# A helical minibinder against a Hyphomicrobiales DNA-binding protein

The surface the binder covers is a mostly helical patch, edged by loops, on a DNA-binding protein from Hyphomicrobiales. The target sequence may represent a single domain, and the binder has 93 residues in three helices.

Target: MQTIADIFDAFGGSSAVARVLGVGASTASEMKRRGNIPPKYWMGIVEGAKRLDLPGVTYEALAKIHAGAVGGAPGAVSDQAPEASEAAQ

Starting design: SSPLEAEDEEAAKKIKRRLIRIAEELLDIAIAVSKRGKSEEVQEEIRRRLEVLKKMLESLKEKAKKHGAEELIEMAEALEEYVEYLKKLIESQ

Computed backbone of the complex, before any changes:
């Protein structure tokens, strides 16, 4: 895994990630567009990857990708709370 | 569920919140590390923040082990690796 897009591709796209995280499709699409998965979603991503047998999607991969993405000057980070639930916290 | 399981679940929620906040701070530090022309004072402050977070992660990892929260142990270990990555990055500058 080298980019956030690689993680999304492993899940099968933004809709699949949205279902895994229990967030709206636009929230998942924005994460992909910005190249940033807010840390509050990291556990859901890694657990979802384990359930789906996606071995390259780990906390280590997330950390390394975000360290590299900082040099790429992504747009403003949005910490959108999903409308559906706060239980993810 | 047993009273012990309820206590473990509540402790895990607290540990998870703290790990998320540490990850957020590490992303802020990563932004600071990527900037050019940092003064020695700024670099030393970054190193200090990383050392504080390392100690917090070690403590949270032990608490996660105590409560059997294996997924939180894994997250804490990954964040420890991210701390070490950022420490190497700031020192290579």
């Amino acid at each position: 895994m080298q980019t956030i897009a690689d993680i999304f591709d492993a899940f099968g796209g933004s809709s699949a990630v949205a279902r895994v995280l229990g967030v709206g499709a636009s929230t998942a699409s924005e994460m992909k567009r910005r190249g940033n998965i807010p840390p509050k979603y990291w556990m859901g991503i890694v657990e979802g990857a384990k359930r789906l047998d996606l071995p390259g999607v780990t906390y280590e991969a997330l950390a390394k990708i975000h360290a590299g993405a900082v040099g790429g000057a992504p747009g403003a980070v949005s910490d959108q709370a999903p409308e559906a639930s706060e239980a993810a916290q | 569920s047993s009273p012990l399981e309820a206590e473990d679940e509540e402790a895990a929620k607290k540990i998870k919140r703290r790990l998320i906040r540490i990850a957020e701070e590490l992303l802020d530090i990563a932004i600071a590390v990527s900037k050019r022309g940092k003064s020695e004072e700024v670099q030393e402050e970054i190193r200090r923040r990383l050392e504080v977070l390392k100690k917090m992660l070690e403590s949270l990892k032990e608490k996660a082990k105590k409560h059997g929260a294996e997924e939180l142990i894994e997250m804490a270990e990954a964040l420890e690796e991210y701390v070490e990555y950022l420490k190497k990055l700031i020192e290579s500058q």

All structures and outcomes here are computed, and none has been measured. Each candidate applies one or more swaps to the running best and is compared with it. Swaps always refer to binder residues. The first running best is the starting design, which the model cannot place reliably on the target.

## The binder's first and third helices

A23L, in helix 1, comes out behind in the prediction. Neither alanine nor the larger leucine yields a trustworthy pose, so contacts cannot explain the loss.

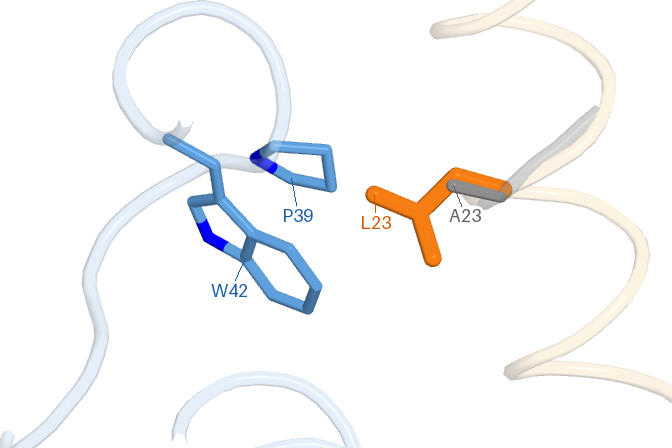
A23L near target Pro39 and Trp42, with the old binder laid onto the new pose; in close-ups the old side chain is gray, the new one orange and target residues blue. The close-ups each come from a single predicted structure, whose polar contacts are dashed; a bond that most other predictions lack is treated as absent in the text.

A23F+Y85E is also a poorer predicted binder. It puts an aromatic ring in helix 1 and trades one for an acid in helix 3, but the placement stays uncertain and neither swap can be singled out.

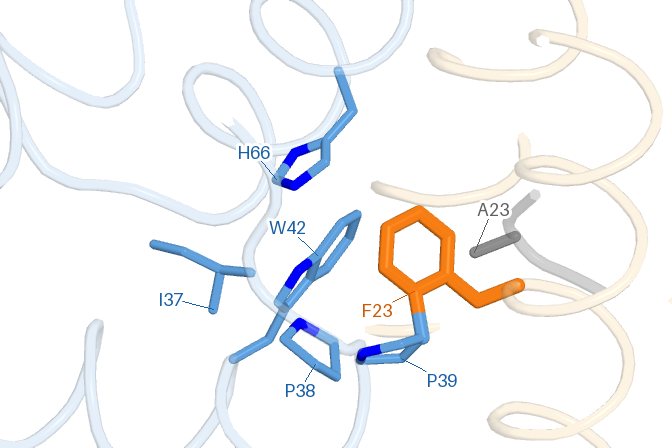
A23F with target Pro39, Trp42 and His66.

E71D+E74Q leaves predicted binding about level. Shortening one helix 3 acid and neutralizing another does not settle the pose, and the starting design stays.

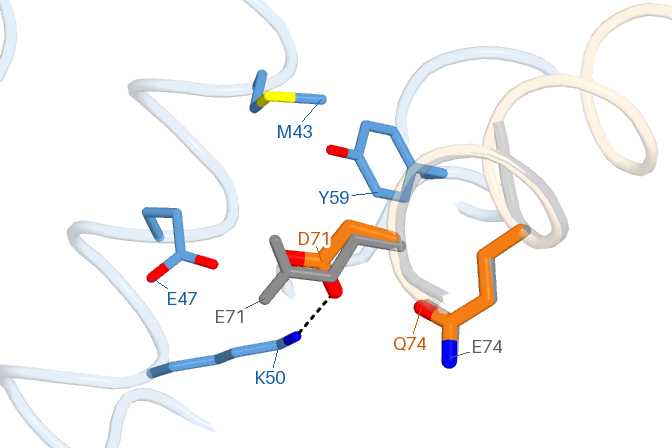
E71D+E74Q near target Glu47, Lys50 and Tyr59, with the old binder laid onto the new pose.

E7A makes no real difference to the prediction and is dropped. The new alanine, early in helix 1, has no lasting contact with the target.

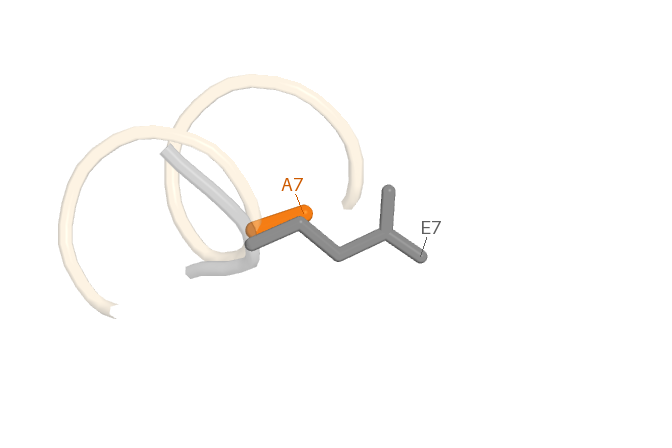
E7A, with no target residue close enough to be drawn.

L89K is predicted to strengthen binding and becomes the running best. The binder now has a definable pose, with Lys89, late in helix 3, grazing target Ala67 and Gly71. Lysine may tolerate this exposed edge better than leucine, though such light contact explains little.

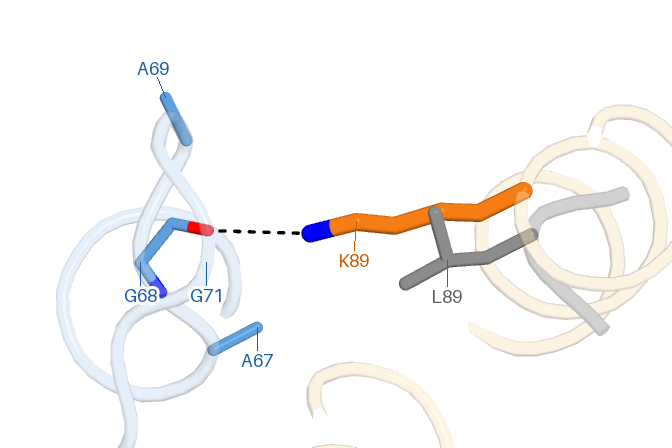
L89K beside target Ala67, Gly68 and Gly71.

## Around target Pro39 and Tyr59

I20L+E24L+E71K+E74S falls far behind in the prediction. In the running best, binder Ile20 rests against target Lys40, and Glu24 against Pro39. Binder Glu71 and Glu74 both form salt bridges with target Lys50, although Glu71 also lies near the like-charged Glu47. The candidate has no dependable pose. Removing both acids and putting a positive charge near Lys50 is plausibly costly, but the helix 1 swaps could be responsible too.

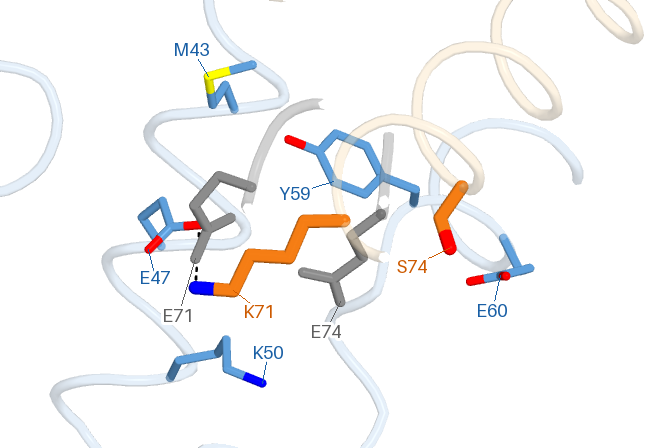
E71K+E74S with target Glu47, Lys50 and Tyr59.

A23L+A78L is a much poorer predicted binder. The two alanines lie against target Pro39 and Tyr59 respectively, and with leucines the pose becomes unreliable. Larger side chains probably hold the helices away from these rings.

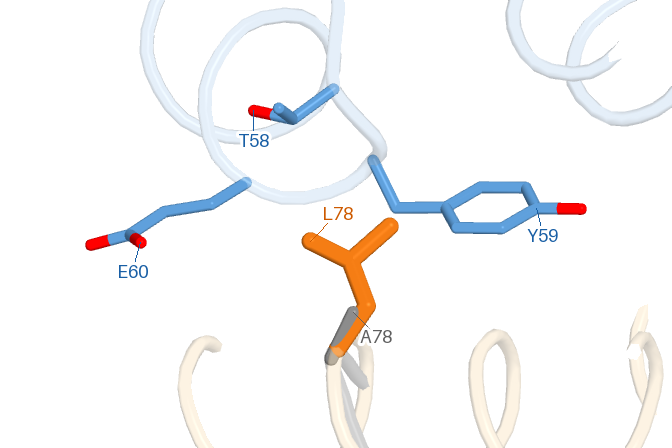
A78L near target Tyr59 and Glu60, with the variant laid onto the earlier pose.

I31F+E74Y+L79W+Y82W is predicted to weaken binding. Beforehand, binder Ile31 meets target Ala73 and Pro74, Glu74 pairs with Lys50, Leu79 skims Trp42, and Tyr82 covers Ala63 and Ala67. Afterwards the placement is uncertain, perhaps because so much aromatic bulk cannot fit at once.

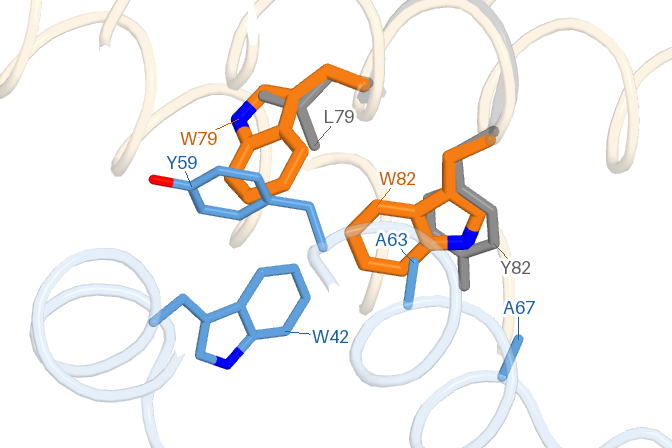
Y82W+L79W near target Trp42, Ala63 and Ala67, with the variant laid onto the earlier pose.

E24L alone comes out far behind in the prediction. Glutamate touches target Pro39, whereas leucine leaves the binder without a firm placement. An unbranched stem with a polar tip may suit this spot better than a branched hydrocarbon. This swap could by itself account for the large loss in the earlier candidate containing it.

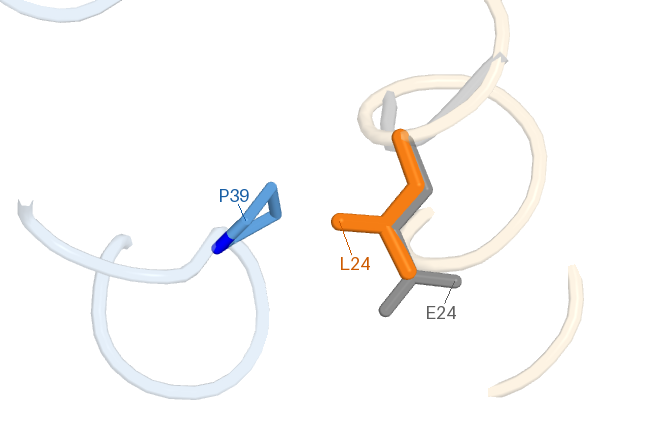
E24L beside target Pro39, with the variant laid onto the earlier pose.

With L72F+A78I, predicted binding weakens. Binder Leu72 sits against target Met43 and Ala78 against Tyr59, and enlarging both blurs the pose. Both candidates that enlarge Ala78 lose ground, suggesting limited room, although neither isolates it.

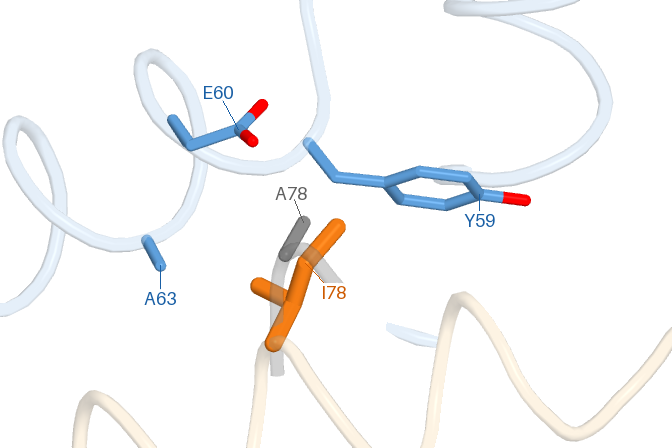
A78I with target Tyr59, Glu60 and Ala63.

## Helix 1 between target Pro39 and the loop at Val70

S34A is neither ahead nor behind in the prediction, and is not kept. Serine brushes target Gly71 and Gly72 while alanine brushes only Gly71, so the hydroxyl seems to contribute little.

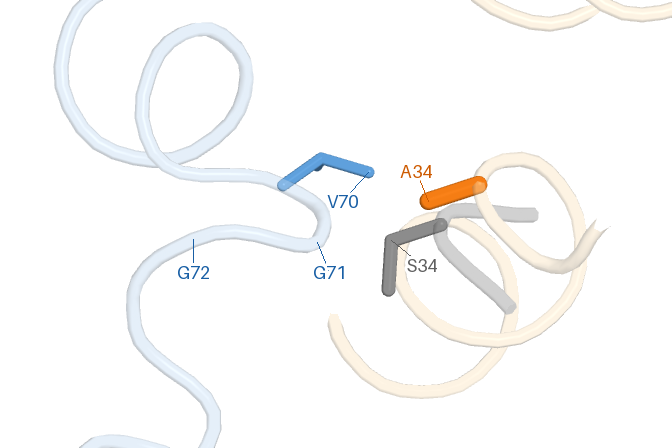
S34A beside target Val70, Gly71 and Gly72.

A23G gives a poorer predicted binder, with no secure pose. Glycine removes the methyl group that meets target Pro39 and also tends to destabilize helices. Given the leucine and phenylalanine candidates, alanine appears to be the size that fits.

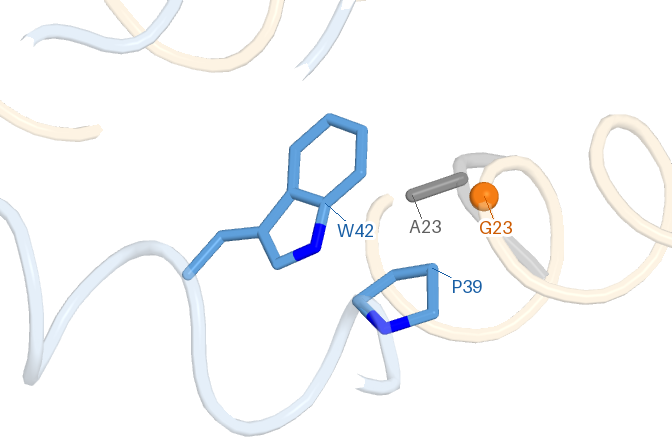
A23G with target Pro39 and Trp42.

A30N comes out far ahead in the prediction and is carried forward. Alanine simply rests against target Ala67, whereas asparagine hydrogen-bonds to the backbone of His66. Backbone carbonyls near a helix end often lack partners, so the amide may anchor the binder by satisfying one.

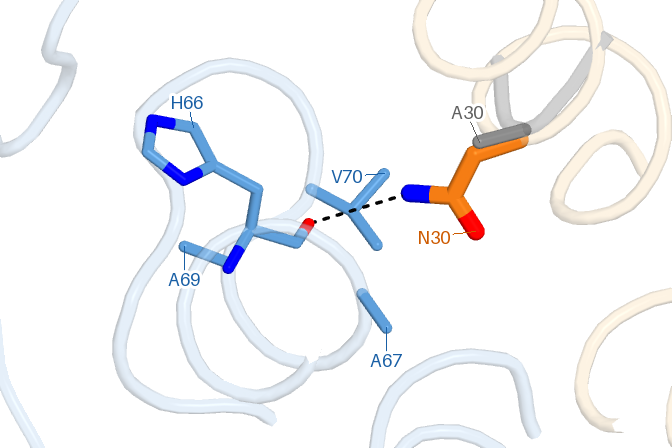
A30N near target His66, Ala67 and Val70, with the old binder laid onto the new pose.

S34A+S59N is a better predicted binder and takes over as the running best. Binder position 34 gives up a contact with target Val70, and position 59, in helix 2, stays clear of the target. Binder Asn30 gains contact with Ala67, but the improvement has no obvious cause. S34A was neutral in an earlier background, which does not establish that S59N deserves the credit.

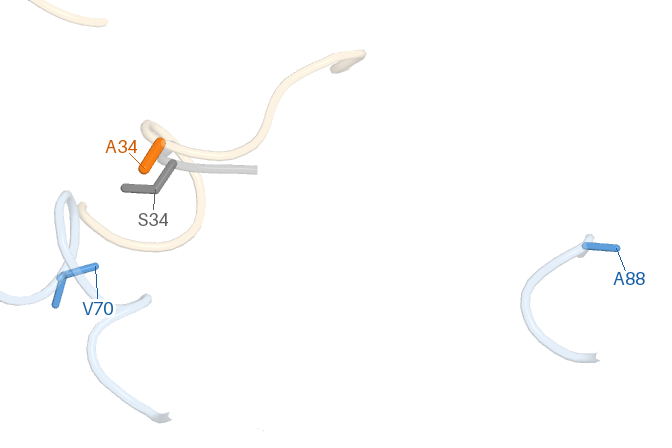
S34A with target Val70 and Ala88.

## The face from target Trp42 to Ala67

E24D+M75F is predicted to weaken binding greatly. Asp24 still touches target Pro39, Phe75 adds Trp42 to methionine's contact with Tyr59, and binder Tyr85 gains a hydrogen bond to the Ala67 backbone. These contacts do not explain the loss. The shorter acid is a suspect, given how position 24 responded to leucine.

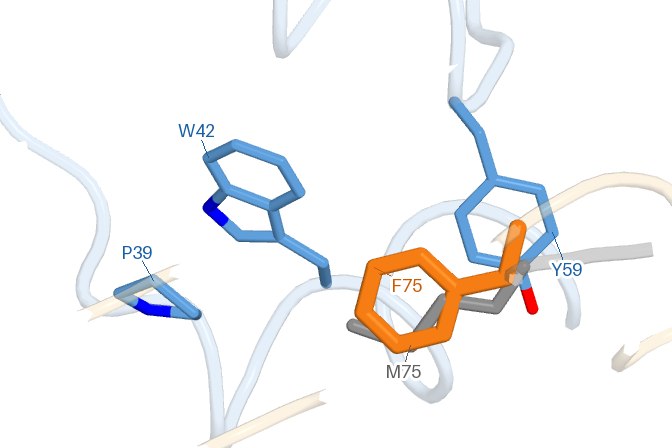
M75F with target Pro39, Trp42 and Tyr59.

I31V+Y85I comes out ahead in the prediction and is retained. Position 31 now has no persistent target contact with either side chain, and Ile85 keeps tyrosine's contact with target Ala67. Binder Tyr82 gains His66 and Lys89 hydrogen-bonds to the Ala67 backbone, while Ala78 loses Glu60. A smaller residue at 85 may let helix 3 settle differently, though the swaps are not separated.

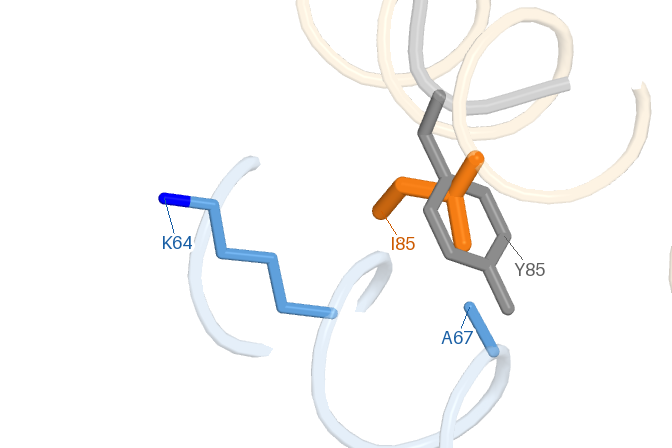
Y85I beside target Lys64 and Ala67.

K63R+E74Q+M75F+E81I is predicted to strengthen binding and replaces the running best. Position 63, in helix 2, remains off the interface. Gln74 stays against target Tyr59 but loses the salt bridge to Lys50. Phe75 reaches Trp42 and Met43 as well as Tyr59, a hydrophobic cluster well suited to a ring. Ile81 lies along target Glu60 and Lys64, giving up a salt bridge with the lysine but removing repulsion from the glutamate.

Better packing plausibly outweighs the lost charge pairs, although no swap can claim the gain alone. M75F is evidently tolerated here, which adds to the suspicion of E24D.

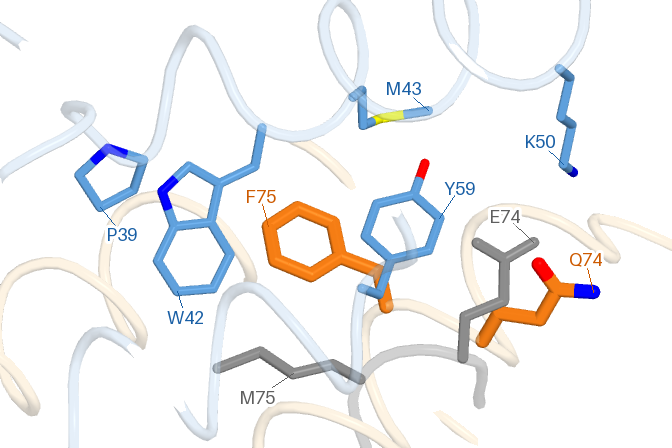
M75F+E74Q with target Trp42, Met43, Lys50 and Tyr59.

A34G+V42A+Y82F+K89W leaves the prediction essentially unchanged and is not adopted. Gly34 loses the Val70 contact that alanine makes in the running best, and binder position 42 stays away from the target. Phe82 keeps tyrosine's contacts with target Trp42, Ala63, His66 and Ala67, suggesting that the ring matters more than the hydroxyl. Trp89 only grazes Ala67, without lysine's hydrogen bond.

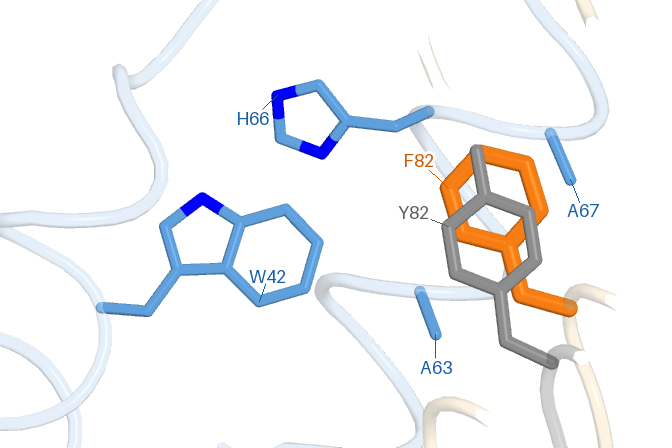
Y82F with target Trp42, Ala63, His66 and Ala67.

## The interface as a whole

The best design overall carries A30N+I31V+S34A+S59N+K63R+E74Q+M75F+E81I+Y85I+L89K. It is a far better predicted binder than the start, and its interface is modelled with confidence.

Final design: SSPLEAEDEEAAKKIKRRLIRIAEELLDINVAVAKRGKSEEVQEEIRRRLEVLKKMLENLKERAKKHGAEELIQFAEALEIYVEILKKKIESQ

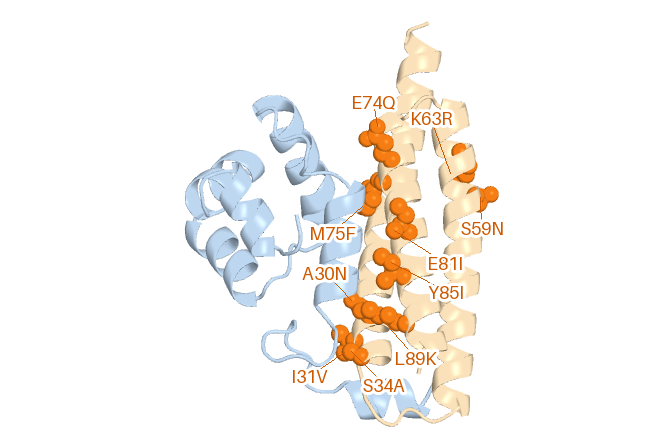
The whole final complex, with the target pale blue, the binder pale orange and side chains that differ from the start as orange spheres.

The predictions favor a hydrophobic center on helix 3. Binder Leu72, Phe75 and Leu79 cover the cluster of target Trp42, Met43 and Tyr59, while an aromatic ring at 82 spans from Trp42 to Ala67. Isoleucines at 81 and 85 lie along target Lys64. On helix 1, Ile20, Ala23, Glu24 and Leu27 surround target Pro39.

At the edges, the predictions favor polar side chains. Asparagine at 30, the largest gain from a single swap, hydrogen-bonds to the backbone of target His66 and Ala67, and lysine at 89 also reaches the Ala67 backbone. Binder Glu71 pairs with target Lys50 and hydrogen-bonds to Tyr59, whereas the salt bridges from 74 and 81 appear dispensable.

On the modelled evidence, the swaps to avoid are those that enlarge or shrink Ala23, replace Glu24 or, less certainly, add bulk at Ala78. This target seems to want small residues where the helices approach closely, a ring over its hydrophobic cluster, and hydrogen-bond donors for its exposed backbone.